A tryptophan, set on a β-strand near the protein's C-terminal tail, marks the site considered here on an acyltransferase from Bacillota. The binder is a nanobody, numbered sequentially along its chain rather than by an antibody convention. All structures and binding effects described are computed, not measured.

Target sequence: MLYRNTGLYLDSNQAVIEIGDHTFLNRRSEILCKQNVRIGSHCAISWDVTITDTDYHELEGTETTSPVVIGDHVWIGCRATILKGVTIGPGAVVAAGAVVSKDVPARTLVAGVPAKPIRDNVIWSL

Starting nanobody: QVQLVESGGGLVQAGGSLRLSCAASGATFSIGLMTWFRQAPGKEREFVAAVRLDYGDTTYLPSVKGRFTISRDNAKNTVYLQMSSLKPEDTAVYYCGGVPPLSIATEGNVVYWGQGTQVTVSS

Modelled complex:
């Protein structure tokens, strides 16, 4: 389910976005994909979330692109940002406003800028 | 709007087993997860186990994993905690809790609590 003003941006001829069954992206959330973004089934992507597999801004370096993989049953809180190369394990929760630059283990709650683990063995439902 | 009633507690010797039940009634559609917490005398209430009512996924306190099994019977609006290989440190009042959708199963997110059932494990 894609809600109002969601954006799926395929920014190269090779870009692939995959979204599993029963996953929704809420209002104004966007995926910016140059290579590959995969999102599993039964995920809840809240509003104003940004998921990107590429670093669009070149500071003192070259732009790098690395796939984003989000497992099944992941809850991404509103206004969170998922950066390139991140793998989020199944059942994980990304708190609202978090900026995720490193992998998130399964069933782990992460929060903050940069996101850090807060709680293990979490469970949530729709 | 939801009432939770625990049963099945009692006195058991170490190494024994008990099965706790939590029967839910009322507006049960407002619950996404059912949980068990426990509180020993003088200690804070601690999470024990949770089950998703839709798909049945579970999680456990590490110290009980492998010994306790949470399960559900949606037709009866009932959740069970099968406790095996019981130890004296499992002695506590066990509480059933209901957690709404889009909430993590933590004590603070439990909206409906049962009255509790005593479990006592003797040496």
């Amino acid at each position: 389910m894609l809600y109002r003003n969601t954006g799926l941006y395929l920014d190269s001829n090779q870009a692939v976005i995959e979204i599993g069954d029963h996953t929704f992206l809420n209002r104004r959330s966007e995926i910016l994909c140059k290579q590959n973004v995969r999102i599993g089934s039964h995920c809840a992507i809240s509003w104003d979330v940004t998921i990107t597999d590429t670093d669009y801004h070149e500071l003192e370096g070259t732009e790098t692109t690395s796939p984003v993989v989000i497992g099944d049953h992941v809850w991404i809180g509103c206004r969170a940002t998922i950066l390139k190369g991140v793998t989020i394990g199944p059942g994980a929760v990304v708190a609202a406003g978090a900026v995720v630059s490193k992998d998130v283990p399964a069933r782990t709650l992460v929060a903050g800028v940069p996101a850090k683990p807060i709680r293990d063995n979490v469970i949530w439902s729709l | 709007q939801v009432q939770l009633v625990e049963s099945g507690g009692g006195l058991v010797q170490a190494g024994g087993s008990l099965r706790l039940s939590c029967a839910a009634s009322g507006a049960t559609f407002s619950i996404g997860l059912m949980t068990w917490f426990r509180q020993a005398p003088g200690k804070e209430r601690e999470f024990v186990a949770a089950v998703r009512l839709d798909y049945g996924d579970t999680t456990y306190l590490p110290s009980v994993k492998g010994r306790f099994t949470i399960s559900r019977d949606n037709a009866k609006n009932t959740v069970y905690l099968q406790m095996s290989s019981l130890k004296p440190e499992d002695t506590a009042v066990y509480y059933c809790g209901g957690v709404p959708p889009l909430s993590i199963a933590t004590e603070g997110n439990v909206v409906y609590w049962g009255q509790g059932t005593q479990v006592t494990v003797s040496s």

In the starting model, the nanobody's three binding loops, CDR1 to CDR3, gather around the target's tail, Val122 to Leu126. CDR2 also reaches the target's His73 and Arg107, and CDR3 its Trp75, Leu109 and Arg119. Each candidate is made from, and compared with, the best design so far, called the parent. Edited residues always belong to the binder, and the partners they touch to the target.

The first candidate changes Asp57 to Gly in CDR2 and Thr106 to Ser in CDR3. The aspartate grazes Ile123, and the threonine rests against Arg119. Against the target, this variant is predicted to perform far worse than the parent. No reliable bound arrangement emerges. Both edits remove side-chain atoms, and glycine may loosen its loop, but their effects cannot be separated.

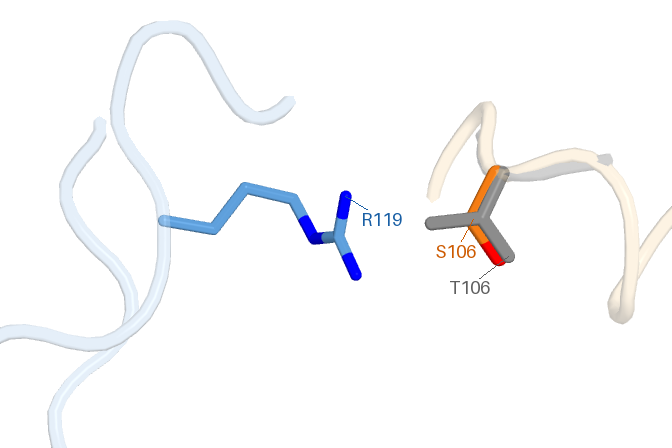
Thr106 to Ser near Arg119, overlaid on the parent's pose, with the old side chain gray, the new one orange and target residues blue. Here and below, any dashes link polar atoms that lie close in one sampled model; the text counts only contacts that most of the models share.

The next combines Gly32 to Asn in CDR1 with Leu102 to Gly and Thr106 to Tyr in CDR3. Gly32 makes a backbone hydrogen bond to Ser125, and Thr106 meets Arg119. Leu102 lies against Trp75 and Trp124 while bonding backbone to backbone with Ser125. These edits greatly weaken predicted binding and leave the pose uncertain. Stripping a hydrophobic side chain from the tryptophans is a plausible cause, though the two enlargements could also contribute.

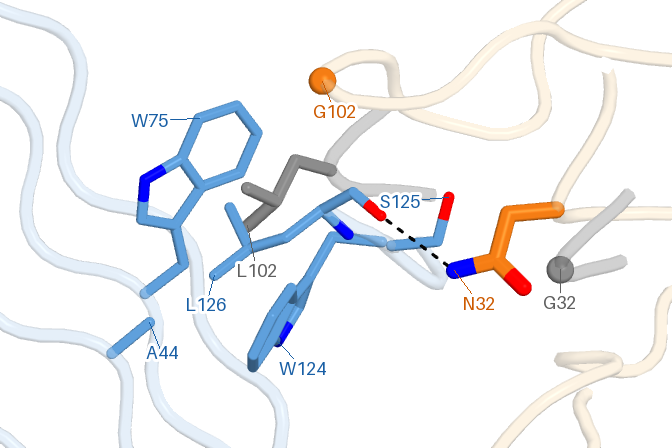
Leu102 to Gly and Gly32 to Asn, with the target's Trp75, Trp124 and Ser125.

Asp57 to His is then paired with Ile104 to Phe. Asp57 only skirts Ile123, whereas Ile104, in CDR3, sits against Val93, Leu109 and Val122. Carrying both edits, the nanobody is expected to bind much worse than the parent. The model cannot place it with confidence. A rigid ring may fit poorly among those aliphatic side chains, although the histidine is not cleared.

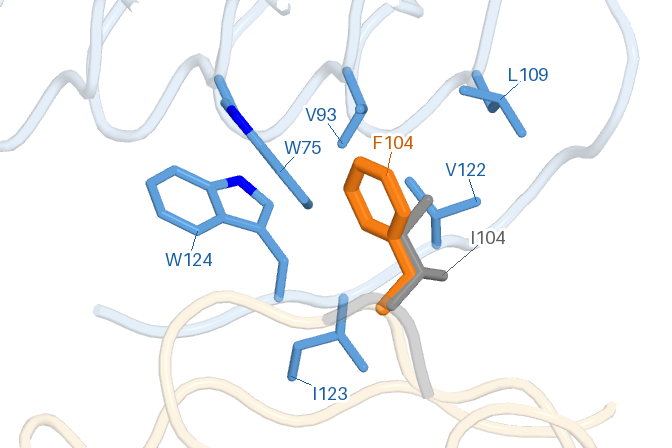
Ile104 to Phe, overlaid on the parent's pose, near Val93, Leu109 and Val122.

Gly32 to Ala is tested alone, at the position whose backbone bonds to Ser125. Predicted binding improves, and this candidate becomes the parent. The alanine packs against Ser125 in place of that bond, while the binder's Arg52 and Asp54 both gain hydrogen bonds to the same serine. A methyl group probably fills a small gap and restrains CDR1, helping the neighbouring loop settle against the tail.

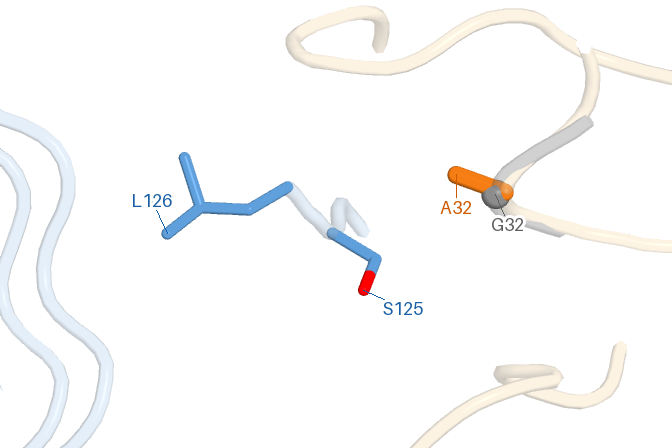
Gly32 to Ala beside the target's Ser125 and Leu126.

The following candidate changes Tyr55 to Glu and Thr58 to Asp in CDR2, along with Leu102 to Gln. Tyr55 leans on His42, the backbone of Thr58 bonds to Arg107, and Leu102 touches Trp75, Trp124 and Leu126. The computed effect is weaker engagement than the parent's. The backbone bonds at 58 and 102 survive, but Glu55 finds no stable partner, Gln102 loses both tryptophans, and the binder's Arg52 releases Ser125. A polar amide is probably a poor substitute for leucine against aromatic rings.

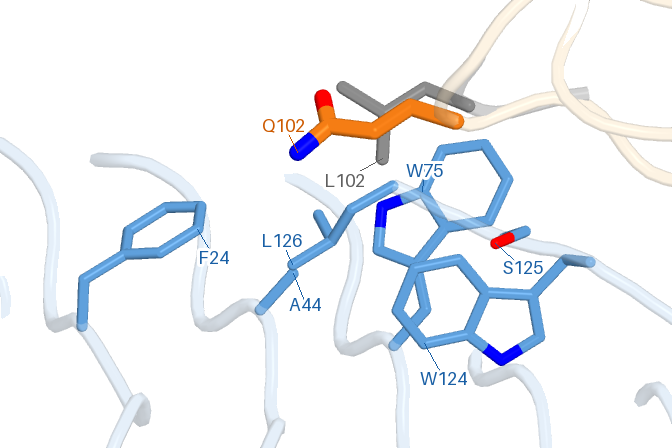
Leu102 to Gln, with the target's Trp75, Trp124, Ser125 and Leu126.

Next come Arg52 to Ser, Tyr55 to Asn and Thr106 to Asp. Arg52 hydrogen-bonds to His73 and Ser125 and also touches Ile123; Tyr55 contacts His42, and Thr106 contacts Arg119. This variant is predicted to outperform the parent, and all three edits are carried forward. Asp106 forms a salt bridge with Arg119, Ser52 keeps the bond to Ser125, and Asn55 just brushes His73. The binder's Asp57 settles onto Ile123, although Asp54 loses its bond and Leu33 and Ile104 shed some packing. The charge pair is an attractive explanation, but no candidate isolates it.

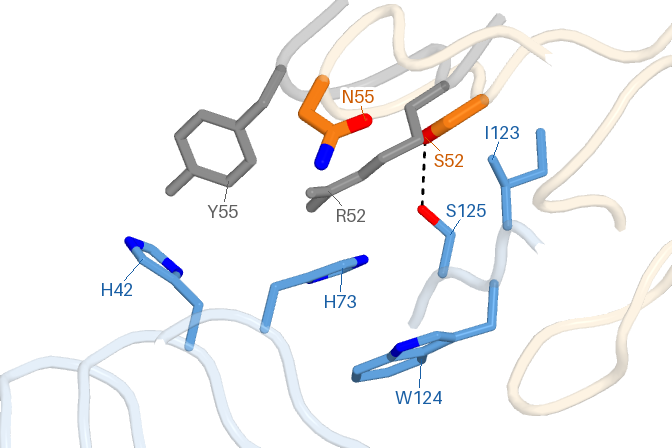
Arg52 to Ser and Tyr55 to Asn, near His42, His73, Ile123 and Ser125.

Leu33 to Val, in CDR1, is combined with Ile104 to Lys. Leu33 lies across Ile123 and Trp124, while Ile104 now only loosely touches the patch around Trp75, Leu109 and Arg119. The edits sharply weaken modelled binding, with no dependable pose. Lysine would bring positive charge to a largely hydrophobic surface beside an arginine, and valine may be too short to reach the tail.

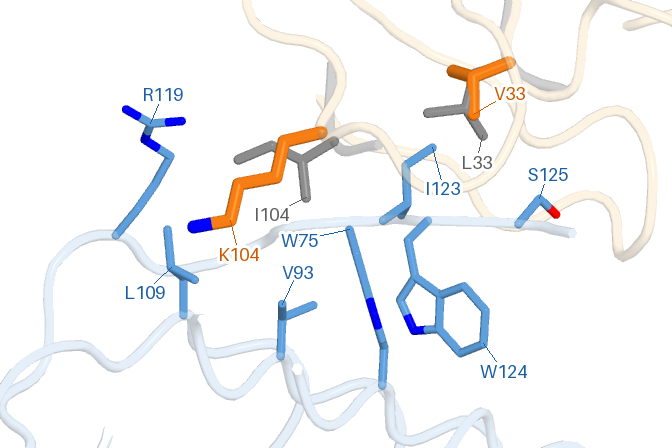
Ile104 to Lys and Leu33 to Val, overlaid on the parent's pose, near Trp75, Leu109, Arg119, Ile123 and Trp124.

Another candidate changes Asp54 to Thr and Thr59 to Ser in CDR2, and Pro101 to Asn in CDR3. Asp54 grazes Ser125, Thr59 bonds to the backbone of Asn121 and packs against Ile123, and Pro101 rests on Leu126. So edited, the nanobody is expected to bind less well than the parent. Yet the contacts persist, and Thr54 and Asn101 add hydrogen bonds to Ser125 and the Leu126 backbone, respectively. The contacts do not explain the decline; losing proline's rigidity is one possibility.

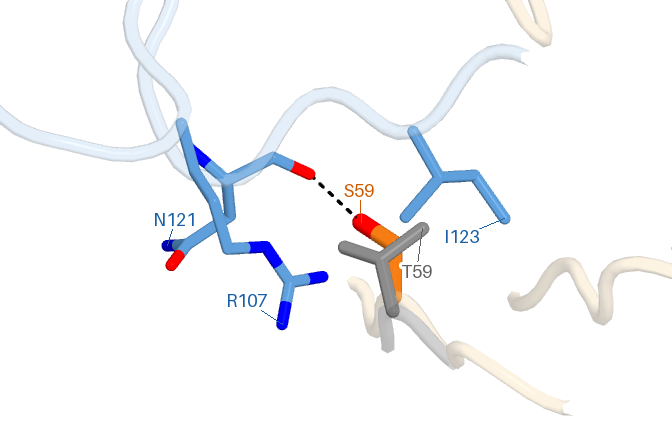
Thr59 to Ser, with the target's Arg107, Asn121 and Ile123.

Ala50 to Ser, Val51 to Tyr and Asp54 to Glu all fall in CDR2. The first two residues make only glancing contact with Ile123, and the third with Ser125. Predicted binding deteriorates severely, and no convincing complex forms. Such light contacts explain little, but a bulky tyrosine at the base of the loop might disturb its shape.

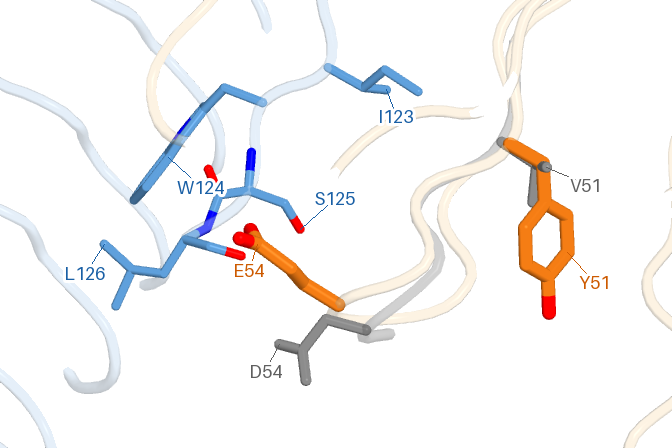
Asp54 to Glu and Val51 to Tyr, overlaid on the parent's pose, beside the tail from Ile123 to Leu126.

Asn55 to Ser accompanies Leu102 to Phe. Asn55 lightly touches His73, and Leu102 contacts Trp75, Trp124 and Leu126. Computed engagement is reduced relative to the parent. Ser55 has no lasting contact. Phe102 retains Trp75, Leu126 and the backbone bond to Ser125 and reaches Phe24 and Ala44, but gives up Trp124; the binder's Ala105 regains a backbone bond with Ile123. Like the glutamine before it, the ring leaves Trp124, suggesting that this contact matters more than extra reach.

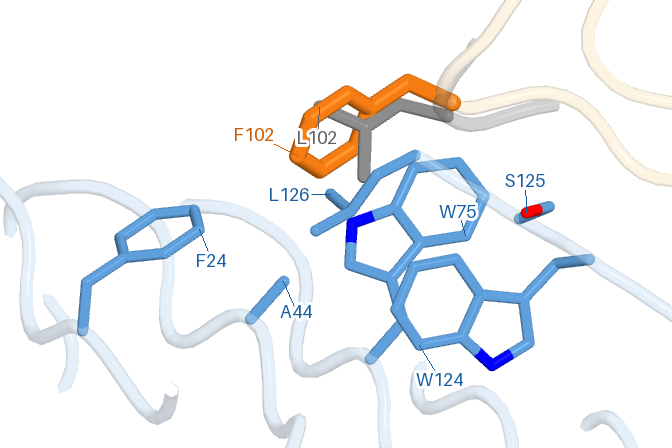
Leu102 to Phe, with the target's Phe24, Ala44, Trp75 and Trp124.

The next edits are Asp57 to Glu and, in CDR3, Ser103 to Glu and Asp106 to Pro. Asp57 packs against Ile123, Ser103 lies at the edge of Trp75, Ile123 and Trp124, and Asp106 pairs with Arg119. The variant is predicted to perform far below the parent, and its pose is unresolved. Proline cannot make the salt bridge and constrains the backbone, while Glu103 would put charge near hydrophobic groups; either could be costly.

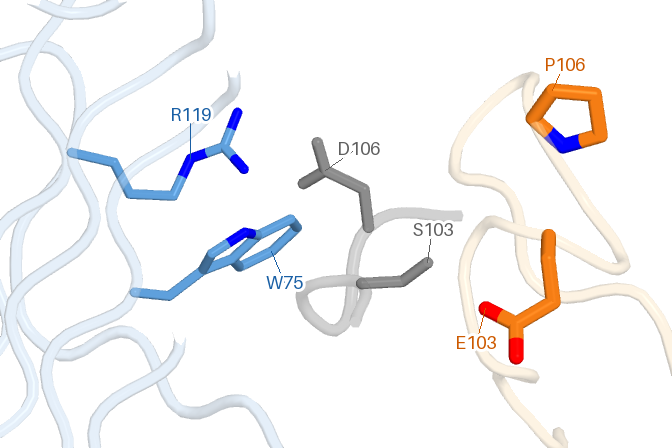
Asp106 to Pro and Ser103 to Glu, overlaid on the parent's pose, near Trp75 and Arg119.

Asp54 to Leu and Asn55 to Glu alter adjacent residues that barely reach Ser125 and His73, respectively. The pair strengthens predicted binding and is kept in the new parent. Glu55 packs against His73 and hydrogen-bonds to Ser125, which the binder's Ser52 relinquishes; Leu54 only skims Ser125 and Leu126. Glu55 had no partner in an earlier candidate that retained Arg52 and Asp54, so its usefulness seems to depend on context. Removing the adjacent negative charge may help it settle.

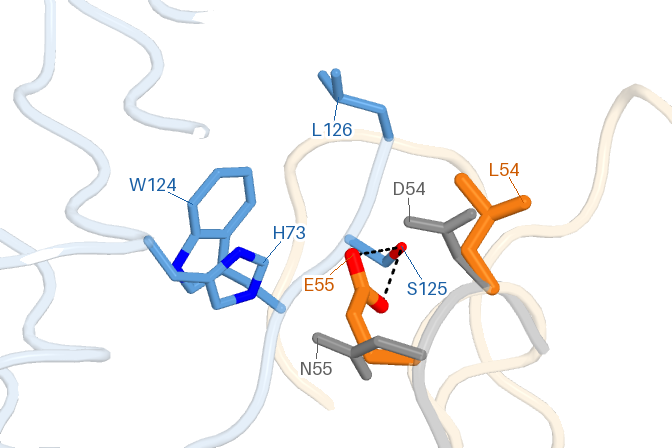
Asn55 to Glu and Asp54 to Leu, with the target's His73, Ser125 and Leu126.

Ala32 to Ile is tried with Leu54 to Arg. Ala32 sits against Ser125, and Leu54 is marginal to Ser125 and Leu126. With these edits, the nanobody is expected to bind far worse than the parent. Ile32 extends its packing to Leu126 and Arg54 remains peripheral, so the contacts offer no clear cause. Crowding at 32 or an unfavourable charge at 54 might be responsible.

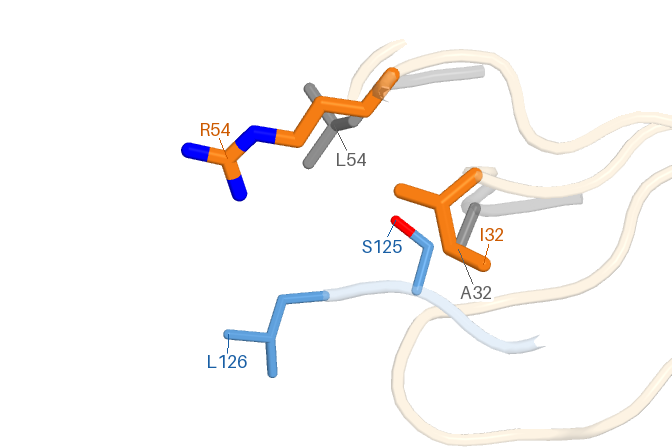
Ala32 to Ile and Leu54 to Arg, beside Ser125 and Leu126.

A further candidate changes Asp57 to Met, Ile104 to Leu and, also in CDR3, Ala105 to Tyr. Asp57 rests on Ile123, Ala105 scarcely touches it, and Ile104 sits loosely over the patch around Trp75 and Leu109. Modelled binding improves, making this the parent. Met57 contacts Arg107 as well as Ile123, Leu104 packs against Trp75 and Leu109, and Tyr105 covers Val122 and Ile123. Better coverage of hydrophobic surface probably explains the gain, though its division among the edits is unknown.

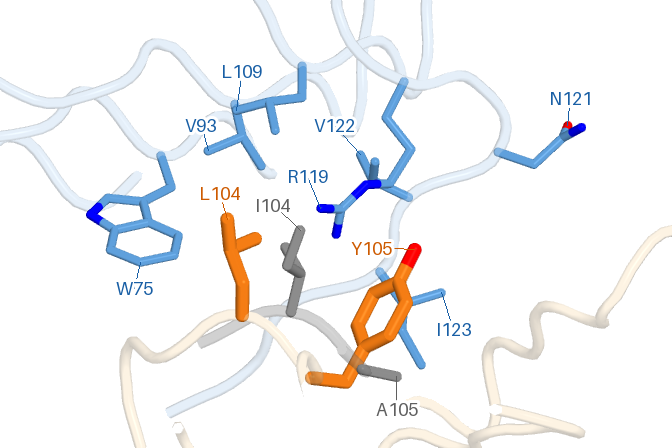
Ile104 to Leu and Ala105 to Tyr, with Trp75, Leu109, Val122 and Ile123.

Ala50 to Met, Glu55 to His and Leu104 to Phe follow. Ala50 is just within reach of Ile123, Glu55 engages His73 and Ser125, and Leu104 contacts Trp75 and Leu109. Predicted engagement falls far below the parent's, without a trustworthy pose. Phenylalanine at 104 has now accompanied this result twice, consistent with a poor fit, although never as a lone edit.

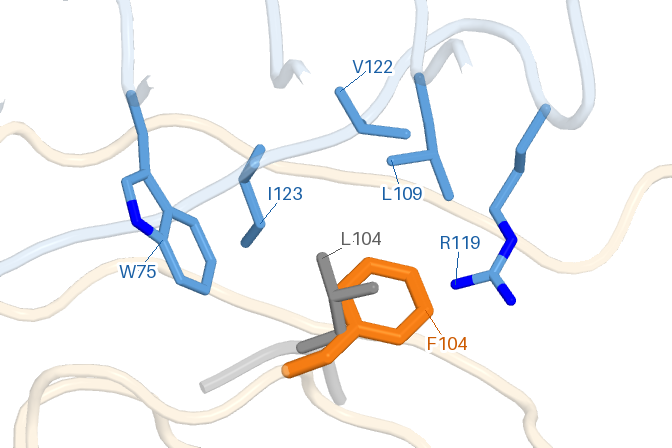
Leu104 to Phe, overlaid on the parent's pose, near Trp75, Leu109 and Val122.

Ala32 to Thr is paired with Tyr105 to Asn. The alanine contacts Ser125, and the tyrosine lies over Val122 and Ile123. This variant is computed to perform much worse than the parent and cannot be placed reliably. Asparagine would cover the hydrophobic pair poorly, while threonine may crowd position 32, as asparagine and isoleucine may have done there.

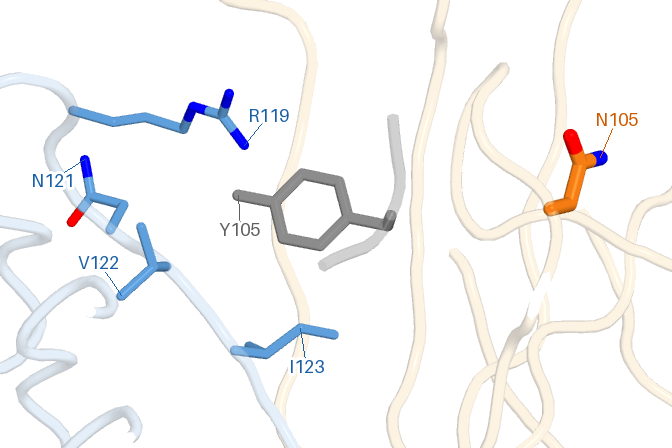
Tyr105 to Asn, overlaid on the parent's pose, near Val122 and Ile123.

The best design overall is therefore the candidate that introduced Met57, Leu104 and Tyr105, which also inherits Ala32, Ser52, Leu54, Glu55 and Asp106. It is predicted to bind far better than the starting nanobody, with a confidently modelled interface.

Final nanobody: QVQLVESGGGLVQAGGSLRLSCAASGATFSIALMTWFRQAPGKEREFVAAVSLLEGMTTYLPSVKGRFTISRDNAKNTVYLQMSSLKPEDTAVYYCGGVPPLSLYDEGNVVYWGQGTQVTVSS

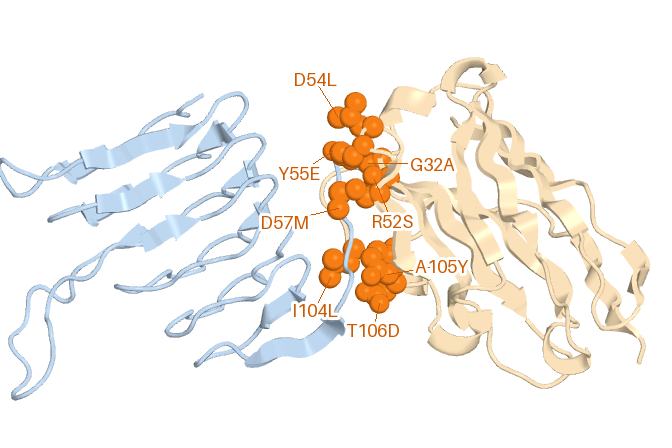
The whole final complex, with the target pale blue, the binder pale orange and side chains that differ from the start as orange spheres.

For this target, the predictions favor a binder that encloses the tail and the neighbouring strand surface in hydrophobic side chains. The binder's Leu102 spans Trp75, Trp124 and Leu126, Leu104 covers Trp75 and Leu109, and Pro101 meets Leu126. Its Leu33, Met57, Thr59 and Tyr105 surround Ile123. Polar anchors complete the interface: an acid at 106 for Arg119, glutamate at 55 beside an uncharged 54 for His73 and Ser125, and hydrogen bonds from 58, 59 and 102 to Arg107, Asn121 and Ser125, respectively. Position 32 appears to suit alanine.

The predictions disfavor larger residues at 32, polar or aromatic replacements at 102, lysine or phenylalanine at 104, and changes at the base of CDR2. Only Gly32 to Ala was tested alone, so the other preferences are inferences from combined edits.